The site on S12e, a protein of the small ribosomal subunit of Nematocida, poses a mixed chemical problem. Two helices and their neighbouring loops present hydrophobic side chains interspersed with charges of both signs, so a binder must cover greasy surface while accommodating the polar groups beside it. The candidate here is a helical minibinder of 71 residues.

Target sequence: MEHVAQQGEKTMTDMEAFSEMCLASIKAGGLIKGFRQVTKSIISRRAKLIILSTAINQKDMTAVIEGLTTQYGVPVAKVGTHEDIAELVRICKKDETGKTIKKAKCAVASIEDFGESSEGKKQIFAQIGL

Starting binder: SDEEKGRAFMEALDNFESLLRFYAEFESADELRRVVERYVDEHVSDPEDRELARAVLEQLERRLRERERRQ

Computed backbone of the complex, before any changes:
């Protein structure tokens, strides 16, 4: 109990926590990306958590996705940029040396299976009230 | 044409930037609903695609009605 005074205390950065959570989901085959596929994930009720970009000029996208998540009862976690989500879902293109040569954009992702539990997942859940 | 607009809507479901560009072409939520619902009824047989189209249409209608109120 005493460490959770601590209940809002972060053990890693937000992006580190998201990365750990998303990696576990990828390993379990449960990470879905892209507007069409994420929307299907929501309306089929497979989605357990939506990861959504908070980029400043994306209010219409946010409203569409949040309208769907509210209607279908799916929690939402927000991340700073489309490029940040692209890194989380591992769609950045790389050259033969492993260096990123094209930054992909991804506005939204869905977790259908979290995979193995992680401290990153716990931190994100605490931040969004789960 | 209405049919061309309906086809464009279904194609725009592939990514959000395309959907925003499609949405910007409409001033009336009623026009959007009519165009999309007719196209879905007449041309879209896959049940998941029909459900997807209608769920997205509902959200876009809400956005258009909000835009109409601001004017």
């Amino acid at each position: 109990m005493e460490h959770v005074a601590q209940q809002g205390e972060k053990t890693m950065t937000d992006m580190e926590a998201f990365s750990e959570m998303c990696l576990a989901s990828i390993k379990a085959g449960g990470l879905i990306k892209g507007f069409r596929q994420v929307t299907k994930s929501i309306i089929s009720r497979r989605a357990k958590l939506i990861i959504l970009s908070t980029a400043i000029n994306q209010k219409d996208m946010t409203a569409v996705i949040e309208g769907l998540t509210t209607q279908y009862g799916v929690p939402v976690a927000k991340v700073g940029t489309h490029e940040d989500i692209a890194e989380l879902v591992r769609i950045c293109k790389k050259d033969e040396t492993g260096k990123t040569i094209k930054k992909a954009k991804c506005a939204v992702a869905s977790i259908e299976d979290f995979g193995e539990s992680s401290e990153g997942k716990k931190q994100i859940f605490a931040q969004i009230g789960l | 044409s209405d049919e061309e607009k309906g086809r464009a809507f279904m194609e725009a479901l592939d990514n959000f930037e395309s959907l925003l560009r499609f949405y910007a072409e409409f001033e009336s939520a009623d026009e959007l609903r009519r165009v999309v619902e007719r196209y879905v009824d007449e041309h879209v047989s896959d049940p998941e695609d029909r459900e997807l189209a209608r769920a997205v249409l509902e959200q876009l209608e809400r956005r258009l009605r909000e835009r109409e109120r601001r004017q």

All structures and outcomes are computed, and no experiment supports any statement about binding.

At the start, binder F16 and L19 rest on target F35, while the binder's fourth helix lays L52, V56 and Q59 across the two target helices. Binder D14 and D49 form salt bridges with target R36, and binder R63 with target D60. Each variant is compared with the parent sequence, meaning the best design so far.

F16→E/F26→I/R63→A is predicted to be tolerated, with no real gain, so the parent sequence stays. Binder loop position 16 trades its packing on target F35 and M61 for a hydrogen bond to target H82 and contact with A107. Alanine at 63 gives up the salt bridge, and position 26 has no lasting contact either way. New contacts, including a hydrogen bond from binder Y23 to target D60, may offset the losses.

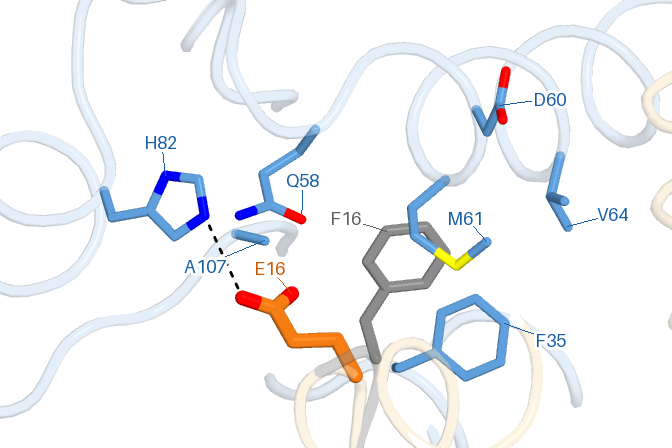
Binder F16→E near target F35, M61, H82 and A107, with the old side chain gray, the new one orange and target residues blue. In every panel, a dashed line is a polar contact in that particular model; some don't hold up in repeat predictions, and the text doesn't count them.

D14→N/E17→R/L60→F is predicted to diminish binding and is dropped. In the binder's first helix, asparagine reduces the salt bridge with target R36 to a hydrogen bond. Arginine at 17 puts a positive charge where glutamate had grazed target K105. The phenylalanine sits more fully on target V64 than leucine did, but perhaps cannot repay the poorer charge pairing.

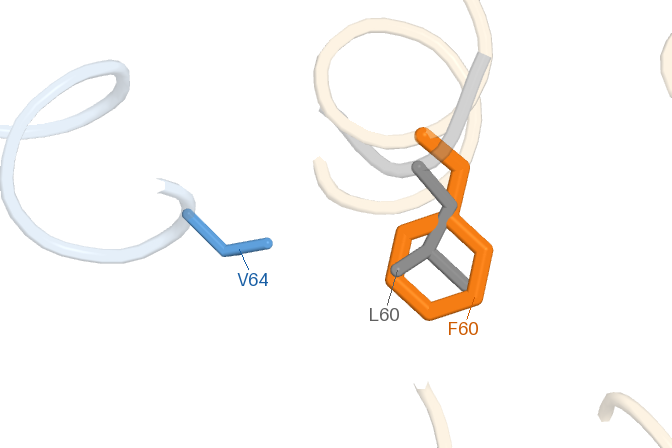
Binder L60→F beside target V64.

L13→R/E58→N scores far below the parent sequence. Binder L13 only brushes target F35 and R36, as binder E58 does target Q71, yet the variant yields no reliable bound structure. Arginine might be repelled by target R36, or the binder's own helices might be disturbed; such light contacts do not explain the result.

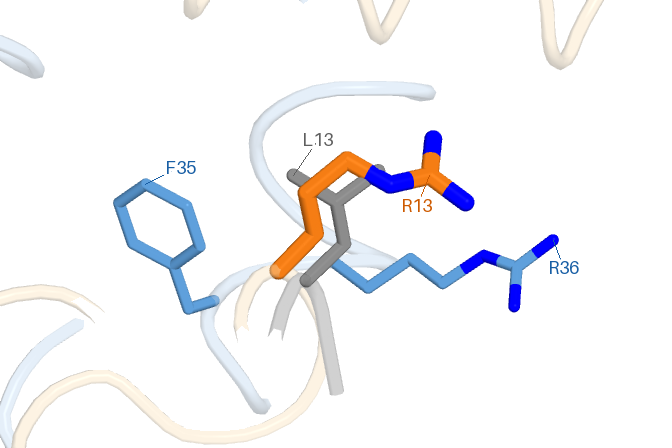
Binder L13→R with target F35 and R36.

With V56→M/Q59→S, the design is expected to be a much weaker binder. Both positions lie in the fourth helix. Methionine extends beyond target F35 to T39 and L68. Serine hydrogen-bonds to the backbone of target V64 and still touches L68, but loses glutamine's packing on V64 and G67. The longer residue may crowd the interface, or the shorter one may leave it underfilled.

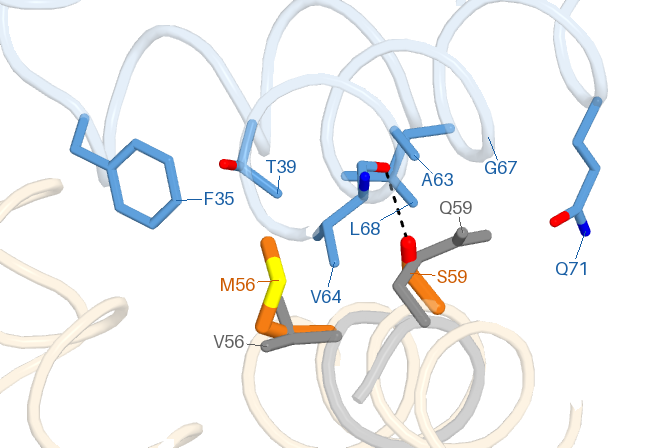
Binder V56→M and Q59→S among target F35, T39, V64, G67 and L68.

L52→I/A55→G/R63→E is predicted to be severely damaging, and no dependable complex emerges. In the parent sequence, binder L52 lies against target R36, T39 and K40, and binder A55 skims target I43 and L68. Glycine tends to loosen a helix, and glutamate at 63 would face the like charge of target D60. Either is a plausible cause, though no single mutation can be blamed.

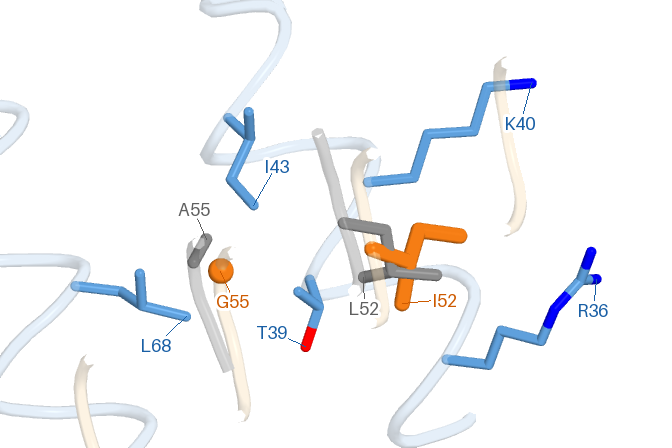
Binder L52→I and A55→G near target R36, T39, K40, I43 and L68.

V56→T/R63→Y also falls far below the parent sequence in score, again without a trustworthy bound structure. Threonine keeps valine's shape but brings a hydroxyl to a position resting on the ring of target F35. Tyrosine replaces the partner of target D60 with a bulky ring. Since the variant with alanine at 63 is tolerated, losing that salt bridge seems an insufficient explanation.

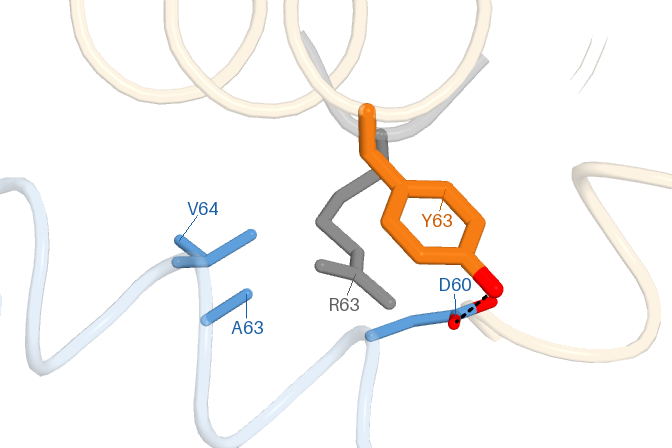
Binder R63→Y beside target D60, A63 and V64.

For N15→K/Q59→V, binding is predicted to diminish sharply, and the binder cannot be placed with confidence. Its loop residue N15 has no regular partner, whereas its Q59 stretches over target V64, G67 and L68. Short, branched valine probably cannot span that surface, although the lysine may also contribute.

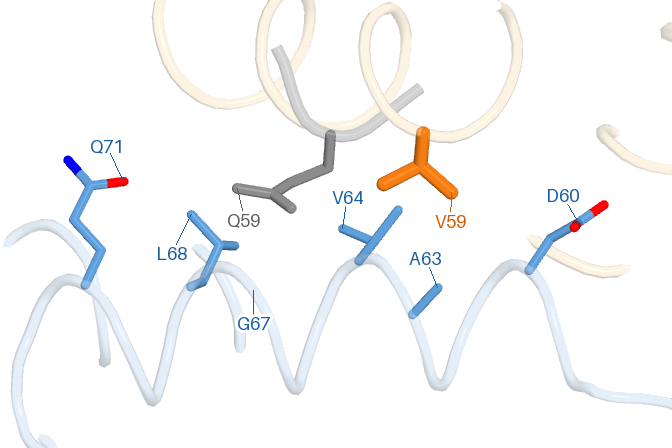
Binder Q59→V opposite target V64, G67 and L68.

F16→L/Q59→N scores below the parent sequence. Leucine retains the contacts with target F35 and M61 and adds V108. Asparagine, one methylene shorter than glutamine, keeps target V64 but no longer covers G67 or L68. Every shortening of binder position 59 so far accompanies a lower score, which suggests that reach matters, though none is tested alone.

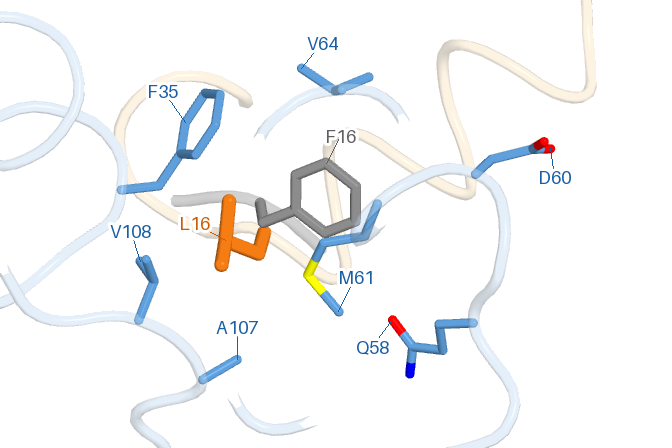
Binder F16→L with target F35, M61 and V108.

L52→I/R63→I is predicted to boost binding and becomes the parent sequence. Isoleucine at 52 meets the same target residues as leucine. At 63, it exchanges the salt bridge for hydrophobic contact with target V64, while keeping A63. Elsewhere, binder E48 pairs with target K40, binder Y23 hydrogen-bonds to target D60, and binder L20 moves from target D60 to Q58. Better nonpolar coverage may explain the gain. The result also suggests that L52→I was not, by itself, the problem in the earlier glycine-containing variant.

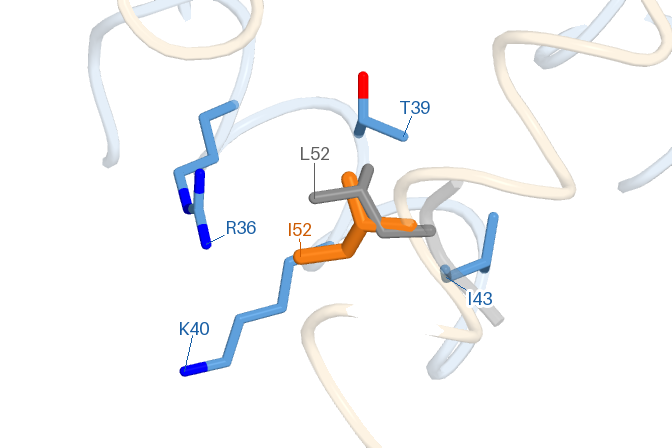
Binder L52→I against target R36, T39 and K40.

L20→D/Y23→F, in the binder's second helix, scores above that new parent sequence, and both mutations are kept. Leucine had rested on target Q58 and M61. Aspartate stays on Q58 and hydrogen-bonds to the backbone of target K59 and D60. Backbone NH groups at the start of a helix are natural partners for a carboxylate, which may outweigh the nearby negative charge of target D60. Phenylalanine still lies on that residue but lacks tyrosine's hydrogen bond.

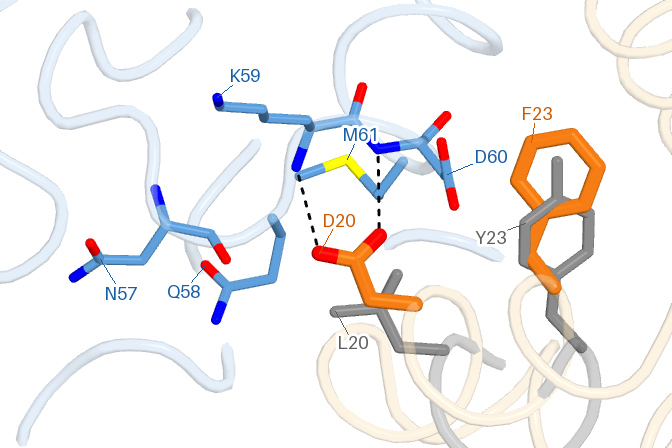
Binder L20→D and Y23→F near target Q58, K59, D60 and M61.

K5→L/F16→D/F23→A is predicted to be advantageous and is carried forward in turn. Binder F16 had been lying against target Q58, M61, K105 and A107. Aspartate instead nestles against target G34 and A107 and hydrogen-bonds to the backbone of F35 and A107, plausibly anchoring the binder's loop. Alanine at 23 maintains contact with target D60, binder L19 gains target V64, and position 5 stays off the interface. The aspartate is the likeliest contributor, but its effect is not isolated.

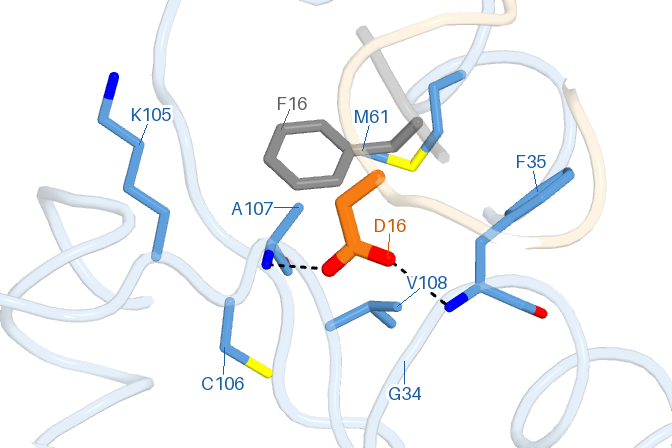
Binder F16→D among target G34, F35 and A107.

E48→K/I52→E is expected to make a far weaker binder. Lysine forfeits the salt bridges from binder E48 to target R36 and K40. Glutamate at 52 touches target K40 and I43 but leaves R36 and T39, and forms no replacement salt bridge. This basic patch appears to prefer an acid at 48 with a hydrophobic residue one turn along the helix.

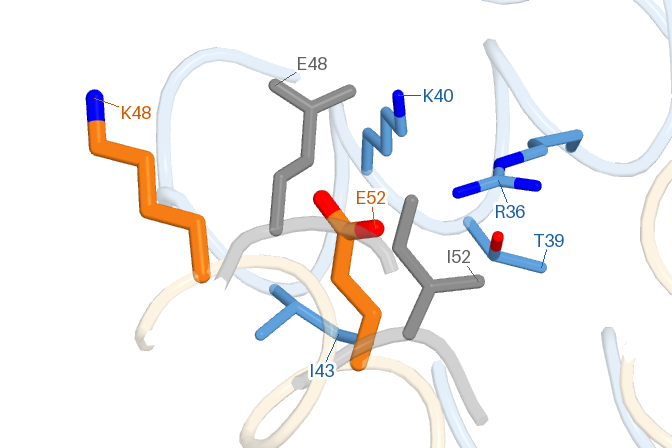
Binder E48→K and I52→E with target R36, T39, K40 and I43.

E51→Q/R67→E scores level with the parent sequence and is not adopted. Glutamine leans on target I43 just as glutamate does, so that contact seems not to need a charge. At binder position 67, a salt bridge with target D60 becomes a like-charge encounter at no evident cost, perhaps because solvent screens the pair.

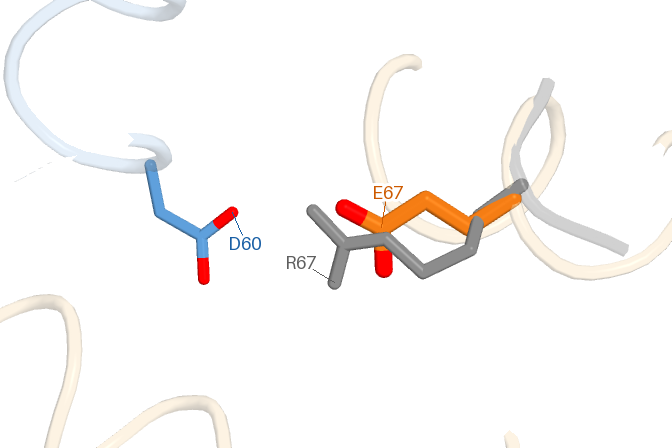
Binder R67→E next to target D60.

E17→S/D20→M/R67→K is predicted to diminish binding greatly. Serine loses a salt bridge to target K105, and lysine loses one to target D60. Methionine still touches D60 but cannot reproduce the hydrogen bonds from binder D20 to the backbone of target K59, D60 and M61. Binder D16 also lets go of target A107, and binder L19 of target V64. Because the preceding variant tolerates charge reversal at 67, the changes at 17 and 20 are the stronger suspects.

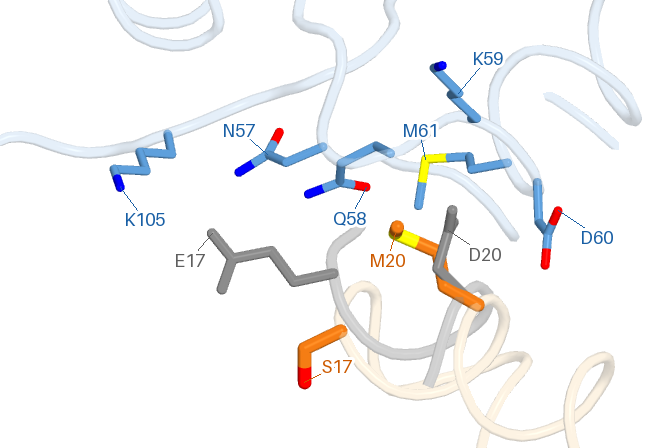
Binder E17→S and D20→M near target K59, D60, M61 and K105.

V56→P/I63→L is expected to be a weaker binder. Proline keeps target F35 and gains T39, leucine keeps target A63, and both lose target V64. Binder I52 also slips off target T39, and binder A55 off target I43. Proline cannot donate a backbone hydrogen bond, so it may distort the fourth helix and loosen its fit.

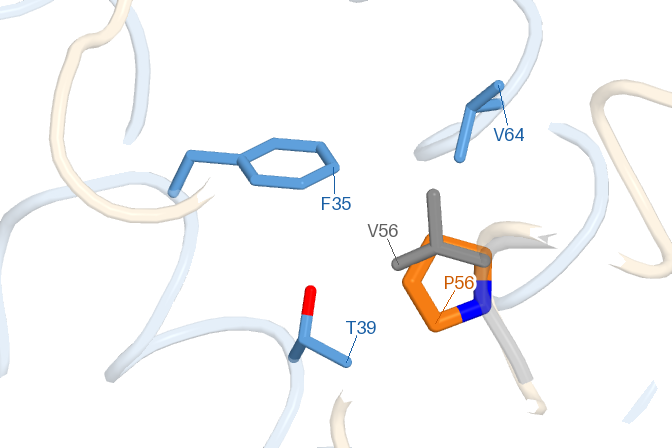
Binder V56→P with target F35, T39 and V64.

E25→R/F26→M is predicted to be neutral, leaving the parent sequence in place. These positions, at the end of the binder's second helix and in the following loop, make no sustained contact before or after mutation, consistent with the unchanged outcome.

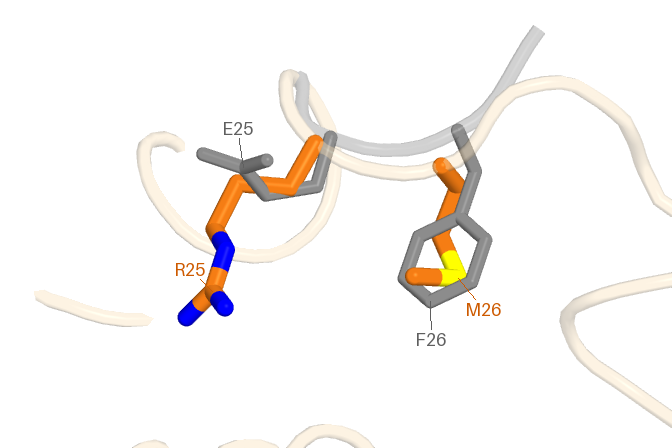
Binder E25→R and F26→M, with no target residue close enough to be drawn.

L19→N/Q59→Y is predicted to be highly damaging. Tyrosine preserves glutamine's contacts, including a hydrogen bond to target Q71, and adds one to the backbone of target G67. Asparagine, however, abandons the hydrophobic cluster of target F35, M61 and V64 and merely grazes Q58. Binder D16 loses target A107, and binder D20 its bond to the backbone of target D60. Losing the leucine probably unsettles this whole region, so the merit of tyrosine remains unknown.

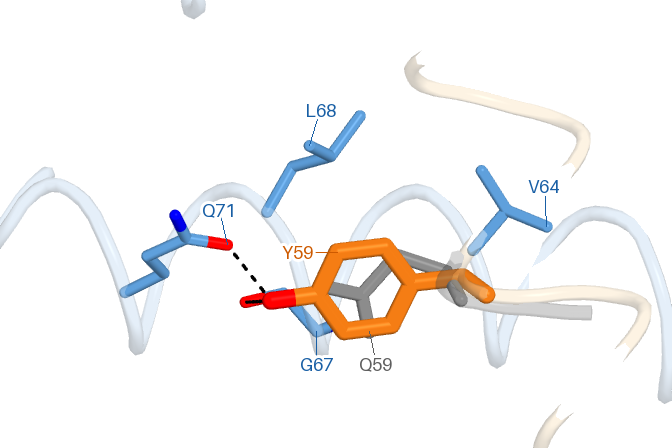
Binder Q59→Y against target V64, G67, L68 and Q71.

The best design overall carries K5→L/F16→D/L20→D/Y23→A/L52→I/R63→I. It scores far above the starting binder, and its interface is predicted with confidence.

Final binder: SDEELGRAFMEALDNDESLDRFAAEFESADELRRVVERYVDEHVSDPEDREIARAVLEQLERILRERERRQ

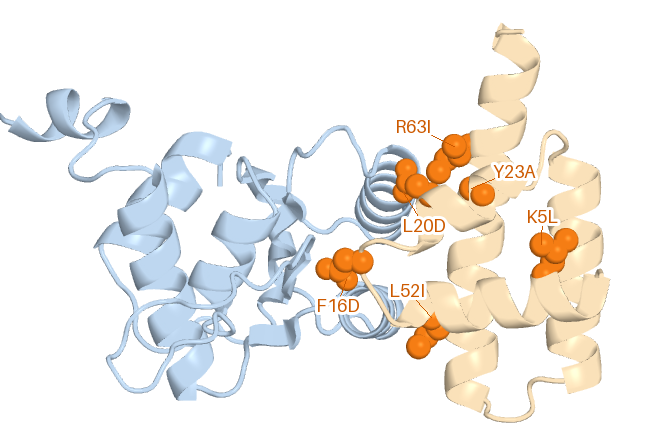
The final complex, with the target pale blue, the binder pale orange and side chains that differ from the start as orange spheres.

The predictions favor a hydrophobic centre bordered by well-placed acids, although most positions were changed only in combination. Target F35, M61 and V64 are best covered by compact nonpolar side chains, as in binder L19, V56 and I63, with binder I52 against target R36, T39 and K40. Binder position 59 appears to need enough length to span target V64, G67 and L68, which glutamine provides. Aspartates at binder positions 16 and 20 suit the exposed target backbone at F35 and A107 and from K59 to M61. Binder D14, E48 and D49 complement the basic patch of target R36 and K40, and binder E17 pairs with target K105, whereas a salt bridge to target D60 looks dispensable.

The predictions argue against polar residues at binder positions 19, 52 and 56, short side chains at 59, glycine or proline within the fourth helix, and removing the acids that face the target's backbone or its basic residues.